Substitutions in a minibinder against a membrane-bound lysozyme inhibitor

The target was the membrane-bound inhibitor of c-type lysozyme from Hyphomicrobiales.

Target sequence: MSFRLLSRLSTAVSLLLLPAIAEAKLARCFTTSDGYYDCDFRATDKDGSFEISAKRKPRYILVMEEPGLASAFVNLGTDRNVSLPGKFKRNKQDLACWFNDESRTRICAW

Starting binder sequence: QSEEEIEEAIEAVKKAAEKALGDPTITSVEYRLKDGVIYFFFNVGGQSYMLIAPADDLDVAMILPIPNAEAYIRKLAQ

A model of the two together, with the target as the first chain:
């Protein structure tokens, strides 16, 4: 095995150890507060939790409590997340959408 | 936050609610400040609303119906 191959493997391992920063994906968003807008979607865990964000829009954060049921928070550009009242349930007719029966608000990311 | 800034925020909330909802009358305006966030609670046409914004920048705000504002306000005090 050549000396240069071992050196390249060491470098490749170092590059693979760089955190795979969860890249935001381009999406189309809707929220009851903001209407339709182009947004960034970022998965935050393996259970379906996610964030949506856009310039001059609140960052919405959904944290799965169980399949199809989420708690939600909003970040407004401060160092605090604001807890939203009630829970968000996934819409079975459109799996990109979540609805809160208490506040009658909707959050979608397609 | 100065009294003047809060007065301006209240007027902005009234204007935003009138534009979005078409109701000329807003009643029962209350506010809370917590951790750099200002929360406005108000009624339009018998429906309770909350608007949440950074205390020093109302351009990024969220507005939502909040049927039980009193319960939410109690949780903010905790």
């Amino acid at each position: 095995m050549s000396f240069r191959l071992l050196s390249r493997l060491s470098t490749a391992v170092s590059l693979l150890l760089l955190p795979a920063i969860a890249e935001a994906k381009l999406a189309r968003c809707f929220t009851t507060s903001d209407g339709y807008y182009d947004c960034d979607f970022r998965a935050t865990d393996k259970d379906g939790s996610f964030e949506i964000s856009a310039k001059r829009k609140p960052r919405y954060i959904l944290v799965m409590e169980e399949p199809g049921l989420a708690s939600a928070f909003v970040n407004l550009g401060t160092d605090r997340n604001v807890s939203l009242p009630g829970k968000f349930k996934r819409n079975k007719q459109d799996l990109a959408c979540w609805f809160n029966d208490e506040s009658r608000t909707r959050i979608c990311a397609w | 936050q100065s009294e003047e800034e809060i007065e301006e925020a209240i007027e902005a909330v009234k204007k935003a609610a009138e534009k979005a909802l078409g109701d000329p009358t807003i009643t029962s305006v209350e506010y809370r400040l917590k951790d750099g966030v200002i929360y406005f609670f108000f009624n339009v046409g018998g429906q309770s609303y909350m608007l949440i914004a950074p205390a020093d920048d109302l351009d990024v705000a969220m507005i939502l119906p909040i049927p039980n504002a009193e319960a939410y306000i109690r949780k903010l005090a905790q």

All structures and binding effects described here were predicted by computation, and none was measured.

The variant D35Q+A53G+P67N+Y72F was much less likely to bind than the starting design, by the model, and could not be placed reliably on the target. In the starting binder, loop residues Asp35 and Pro67 had met the target's Arg80 and Glu102, the aspartate through a salt bridge, while Ala53 in strand 3 grazed target Leu76. Tyr72, in the binder's second helix, had rested on target Pro85 and hydrogen-bonded to the backbone of Ser83. Glutamine lacks the charge for that bridge and phenylalanine the hydroxyl for that bond, so either loss may have mattered. The starting design remained the template for further substitutions.

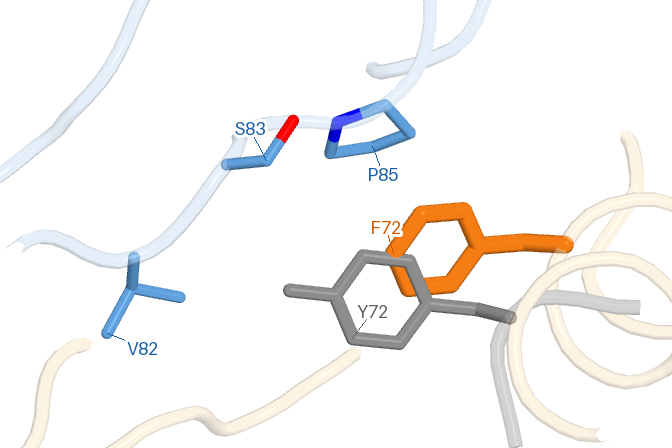
Y72F near target Val82, Ser83 and Pro85, with the old side chain gray, the new one orange and target residues blue. Dashes in these pictures mark polar contacts in a single prediction; some don't hold up in repeat predictions, and the text doesn't count them.

With Q47H+A61S+L64Y+P65L, the modelled likelihood of binding fell sharply. The binder shifted, and His47 in strand 3 did not keep the glutamine's hydrogen bond to target Arg104. Binder positions 64 and 65, in strand 4, left the target's Pro85 and Ser103 for Ser33, while loop residue 61 now only brushed target Arg56. Binder Pro67 gained target Thr105, but binder Val60 and Met62 lost packing against the target's Pro58, Leu76 and Tyr60. The larger side chains may have displaced the strand.

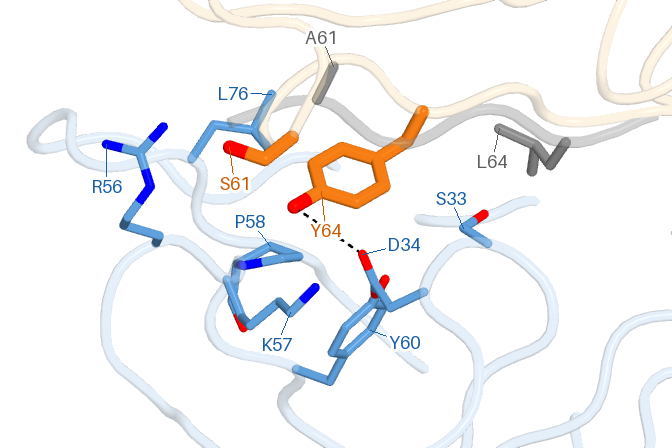
L64Y and A61S near target Ser33, Arg56 and Pro58, with the old binder laid onto the new pose.

D35E+Y39R+P54I+I63L was also far less likely to bind in the model, which found no dependable arrangement for the pair. The binder's Tyr39, in strand 2, had lain against target Val82, and its Pro54, in strand 3, against target Leu76 and Thr78. Binder Ile63, in strand 4, had formed a backbone hydrogen bond to target Ser33. Glutamate kept the charge at position 35, but arginine brought a charge to a nonpolar contact, one plausible source of harm.

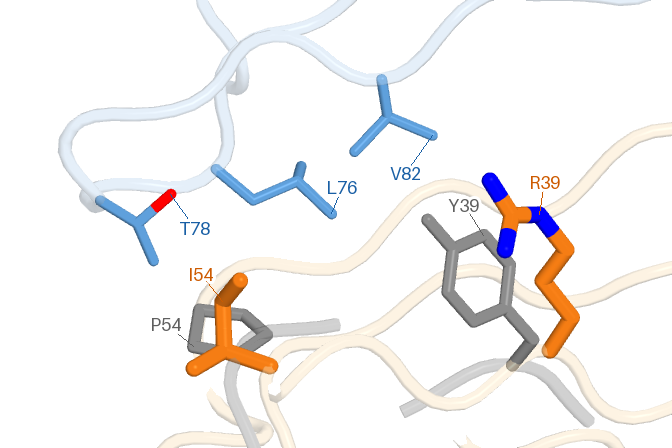
P54I and Y39R beside target Leu76, Thr78 and Val82.

The model rated Y39M+M62I+P65M+P67L much less likely to bind, leaving its position uncertain. Binder Met62 had reached from strand 4 into a hydrophobic patch of the target formed by Tyr60, Val74 and Leu84, which a shorter, branched isoleucine might fill poorly. The variant also gave up the tyrosine ring on target Val82 and the rigid prolines next to target Ser103 and Glu102, so no single cause could be assigned.

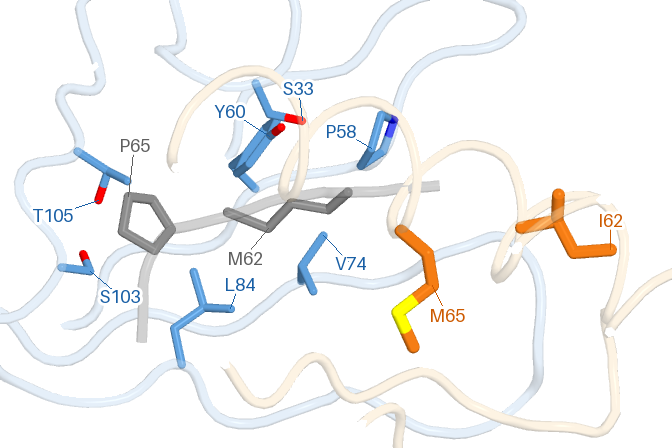
M62I and P65M laid onto the earlier pose, near target Tyr60, Val74, Leu84 and Ser103.

For V37I+I63N+P65S+P67K, binding again became far less likely by the model, and no credible complex emerged. Binder Val37, in strand 2, had touched target Val82, and isoleucine added only a carbon to that nonpolar side chain. The other substitutions made the stretch along the target's Ser33, Ser103 and Glu102 more polar and removed two prolines, possibly loosening its backbone.

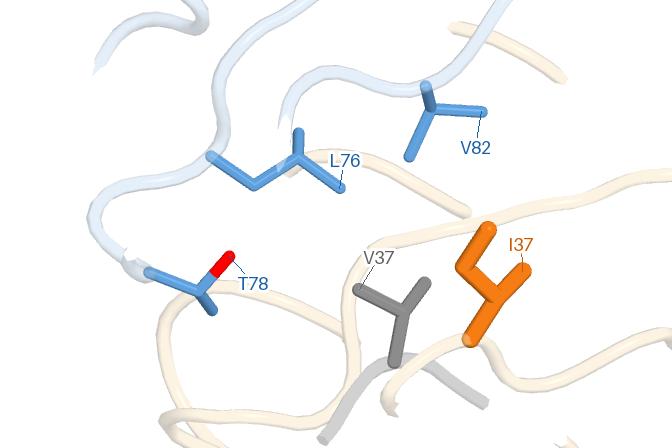
V37I laid onto the earlier pose, beside target Leu76, Thr78 and Val82.

A16R made the binder more likely to bind, by the model. Alanine at this position in the binder's first helix had no consistent contact, whereas the long arginine just reached the target's Ser33 and Asp34. The contact was light, but a positive charge near the aspartate offered a reasonable explanation for the gain. This variant became the template.

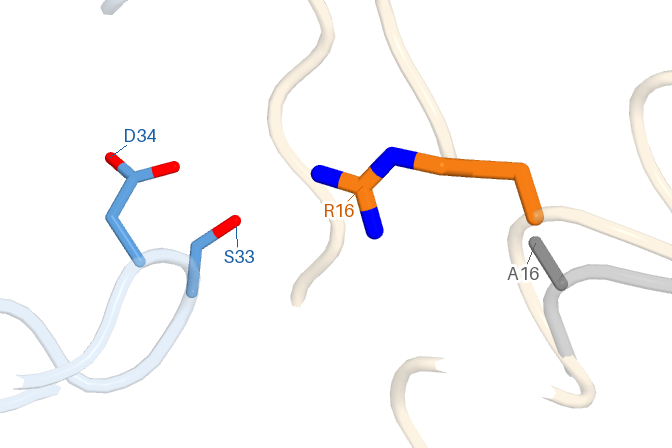
A16R near target Ser33 and Asp34.

Against that template, R16S+D35Y+Y39E+D59W was predicted to be much less likely to bind and had no trustworthy placement. It removed the new arginine, the aspartate facing target Arg80, and binder Asp59, a loop residue salt-bridged to target Arg56. It also set a carboxylate where tyrosine had covered target Val82. Charge pairing and nonpolar packing may both have suffered.

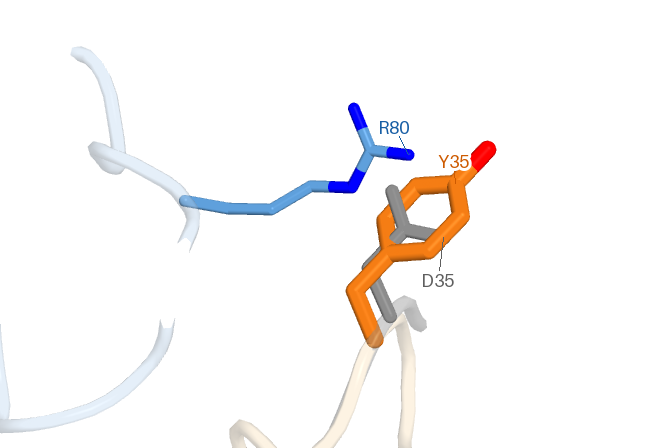
D35Y beside target Arg80.

A53T+V60L+I63E+I66V came out less likely to bind in the model. Binder loop residue 60 kept the target's Arg56 and Leu76 and added Lys57, Val66 settled closer to target Pro85, and Thr53 still only skimmed target Leu76. However, Glu63 lost the backbone hydrogen bond and close packing with target Ser33, and binder Pro54 came away from target Thr78. Those losses apparently outweighed the additions.

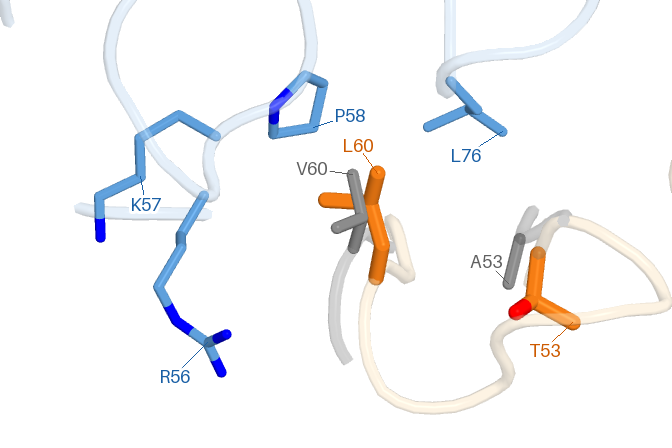
V60L and A53T near target Arg56, Lys57, Pro58 and Leu76.

P54L+A61L+M62L+P65L left the binder far less likely to bind, by the model, with its location unresolved. Leucine replaced the proline on target Leu76 and Thr78, the methionine in the hydrophobic patch and the proline on target Ser103. It also replaced binder Ala61, which had sat lightly among the target's Ser33, Asp34, Pro58 and Leu76. All these positions stayed nonpolar, suggesting that shape mattered as well as hydrophobicity.

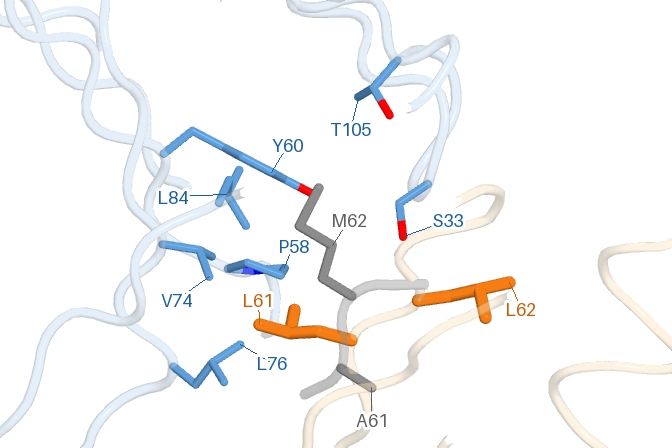
M62L and A61L laid onto the earlier pose, near target Pro58, Tyr60, Val74 and Leu84.

The computed chance of binding dropped steeply with V37S+I63P+L64F, and the model could not settle on a complex. Serine offered less nonpolar surface to target Val82, and phenylalanine put a broad ring where leucine had fitted against target Pro85. Proline has no amide hydrogen and restricts the backbone, so it may have disturbed strand 4 where the binder had hydrogen-bonded to target Ser33.

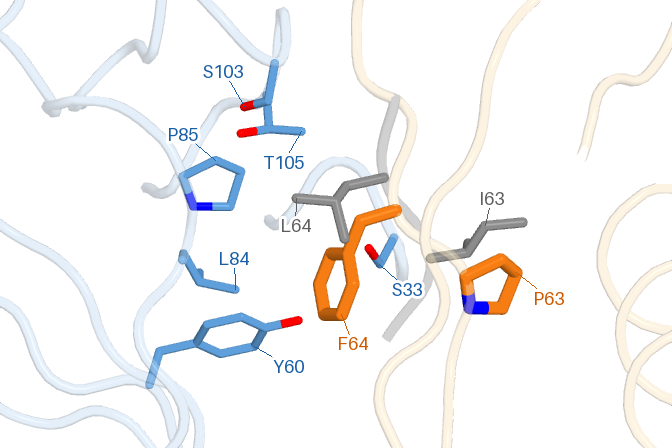
L64F and I63P near target Ser33, Leu84 and Pro85.

Y72I alone was much less likely to bind, according to the model. Isoleucine still lay against target Pro85, and binder Met50 moved closer to that residue, but the hydrogen bond to the backbone of target Ser83 disappeared. Binder Val60 and Pro65 also lost their packing with target Arg56 and Ser103. The tyrosine thus seemed to steady the wider interface in a way that nonpolar contact alone could not.

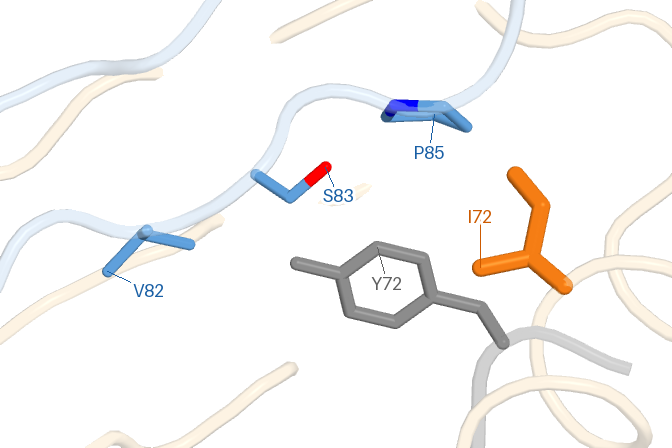
Y72I beside target Val82, Ser83 and Pro85.

I52M+A53L+V60W gave a binder that was far less likely to bind by the model and could not be positioned with confidence. In the template, Ile52 in strand 3 had spanned the target's Leu76 and Val82, with Ala53 and Val60 also bordering Leu76. Longer or bulkier side chains at all these positions may have crowded that target leucine.

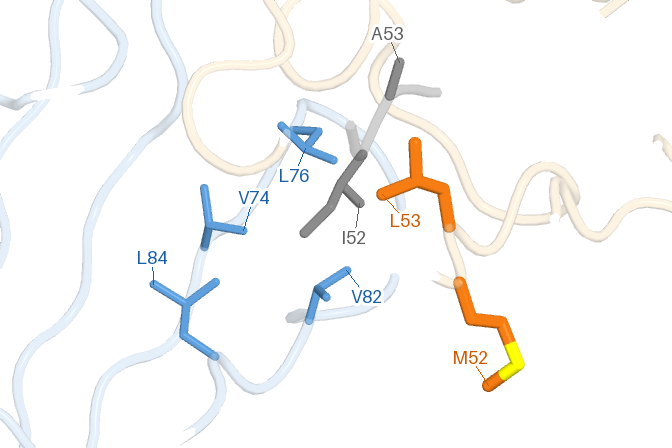
I52M and A53L laid onto the earlier pose, near target Val74, Leu76, Val82 and Leu84.

In the model, R16Y+D35N+A53G+A61E was likewise much less likely to bind, with no well-defined complex. It neutralized the binder residues facing target Asp34 and Arg80 and removed the methyl group near target Leu76. Glutamate at binder position 61 also brought a negative charge close to target Asp34, where repulsion was possible.

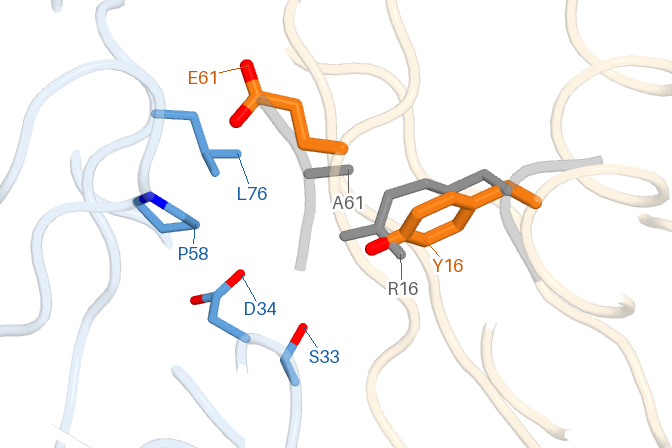
A61E and R16Y laid onto the earlier pose, near target Ser33, Asp34, Pro58 and Leu76.

D35L+A61D+Y72R lowered the predicted likelihood of binding by a wide margin. Binder Leu35 made only glancing contact with target Arg80, and Asp61 kept the alanine's faint contacts, including the like-charged target Asp34. Arg72 neither hydrogen-bonded to target Ser83 nor covered Pro85. Given the result for Y72I, losing the tyrosine was probably part of the cause.

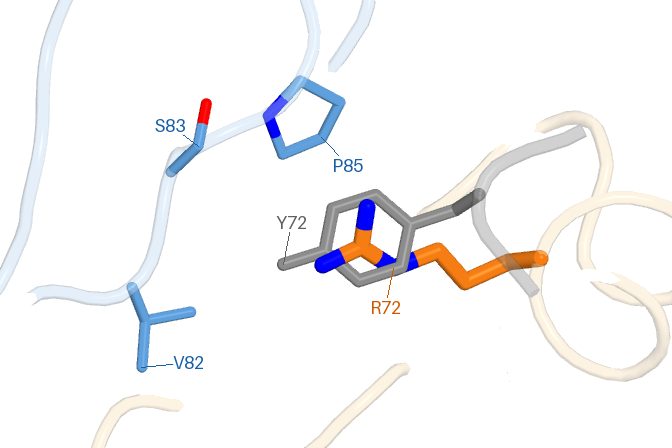
Y72R beside target Val82, Ser83 and Pro85.

The model judged E8K+D59T+I63M more likely to bind, and it became the template. Binder position 8, in the first helix, had no lasting contact before or after. Thr59 gave up the salt bridge to target Arg56, while Met63 kept the backbone hydrogen bond to target Ser33 with less packing. These contacts did not explain the gain, although they showed that the bridge was dispensable in this combination.

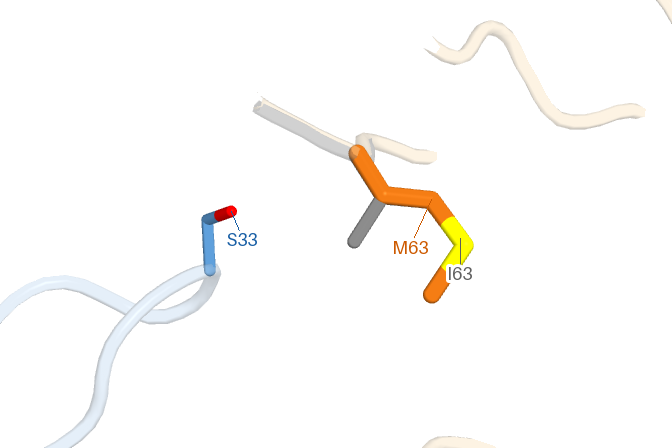
I63M beside target Ser33.

P65L by itself was far less likely to bind than the new template, by the model, and its placement became unreliable. Binder Pro65 had nestled against target Ser103. Leucine is larger and leaves the backbone freer, so the proline's compactness or rigidity was probably needed. This substitution might also have accounted for much of the decline in the two earlier variants that carried it.

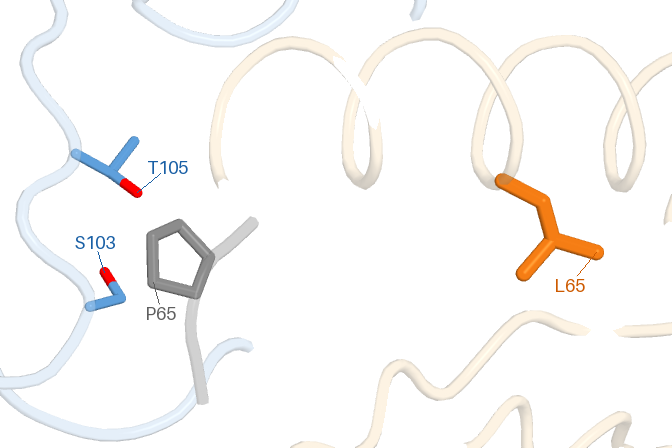
P65L laid onto the earlier pose, near target Ser103 and Thr105.

With A20V+I26L+V37I+Q47E, the binder was more likely to bind in the model, and all four substitutions were carried forward. Glu47 turned a marginal contact with target Arg104 into a salt bridge, and Ile37 kept target Val82 while extending to Thr78. Val20, in the first helix, came just within reach of target Thr32 and Ser33, whereas loop residue 26 remained away from the target. The charge pair and added packing were plausible contributors, though neither was tested alone. V37I had appeared earlier in a much poorer variant, which now pointed toward its companion substitutions as the cause.

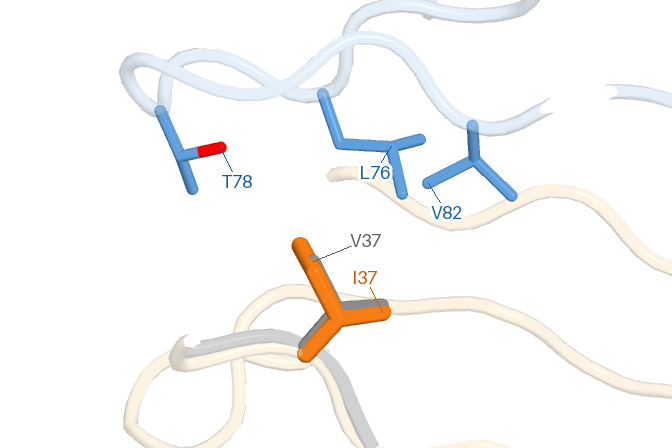
V37I beside target Leu76, Thr78 and Val82.

A61V+M63Y+I66L was less likely to bind, by the model, despite some new contacts. Binder Tyr63 kept the backbone bond and pressed against target Ser33, Leu66 closed on target Pro85, and Val61 touched as lightly as alanine had. Binder Val60 and Met62 gained target Lys57 and Pro58, but binder Ile37 and Pro67 lost target Thr78 and Glu102. The added bulk seemed to redistribute contact rather than improve the fit.

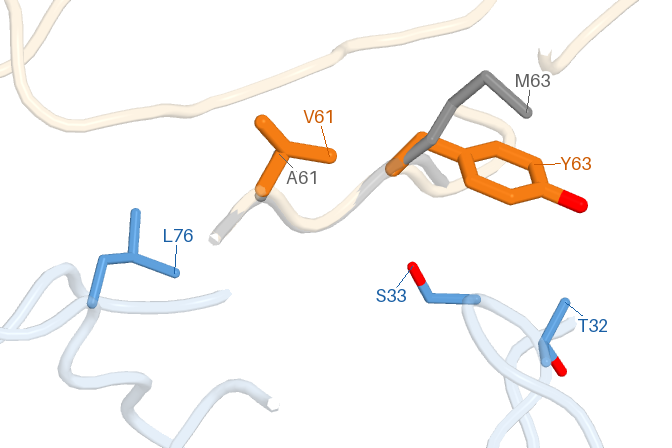
A61V and M63Y near target Thr32, Ser33 and Leu76.

D35F+I37P+M50I+A53L proved much less likely to bind in the model, which gave it no dependable position. Phenylalanine could not form the salt bridge to target Arg80, and proline threatened both the binder's strand 2 and its packing on target Thr78 and Val82. Binder Met50 and Ala53, in strand 3, had only skirted target Pro85 and Leu76, so their contacts said little about the result.

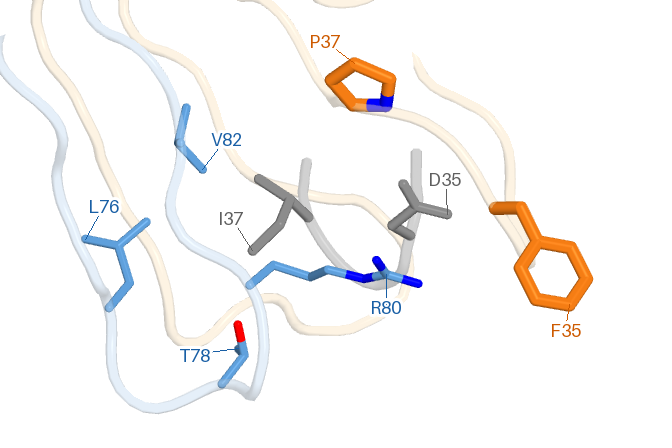
I37P and D35F laid onto the earlier pose, near target Thr78, Arg80 and Val82.

The best design overall was therefore E8K+A16R+A20V+I26L+V37I+Q47E+D59T+I63M, which the model found far more likely to bind than the starting design. In its confidently predicted interface, binder Arg16 hydrogen-bonded to target Ser33 and formed a salt bridge with target Asp34.

Final binder sequence: QSEEEIEKAIEAVKKRAEKVLGDPTLTSVEYRLKDGIIYFFFNVGGESYMLIAPADDLTVAMMLPIPNAEAYIRKLAQ

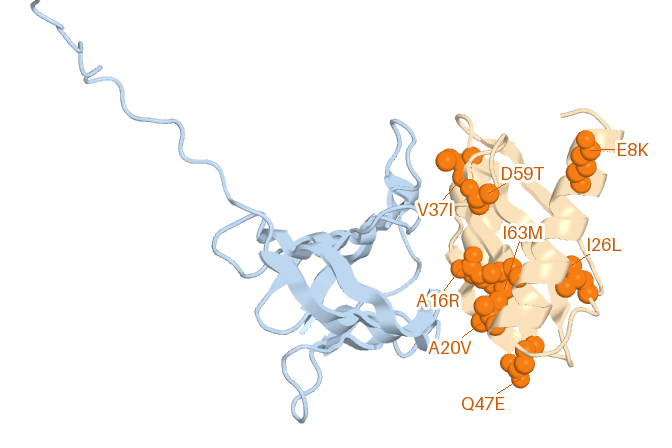
The final complex, with the target pale blue, the binder pale orange and side chains that differ from the start as orange spheres.

The predictions favored a closely fitted nonpolar center. The binder's Met62 covered target Tyr60, Val74 and Leu84, its Ile37, Tyr39, Ile52, Pro54 and Val60 lay across the target surface around Leu76, Thr78 and Val82, and its Leu64 met target Pro85. Around this center they favored complementary charges, with binder Arg16, Asp35 and Glu47 facing target Asp34, Arg80 and Arg104, and a residue such as methionine at binder position 63 that preserved the backbone bond to target Ser33.

The clearest evidence came from single substitutions, which supported arginine at binder position 16, compact and rigid proline at 65, and tyrosine at 72, with its ring on target Pro85 and its hydrogen bond to target Ser83. Evidence from combined substitutions was less specific, but argued against replacing the binder's Asp35, Ala53, Ala61 or Pro67, putting charges against target Val82, introducing prolines at binder positions 37 or 63, or adding bulk merely to gain contact.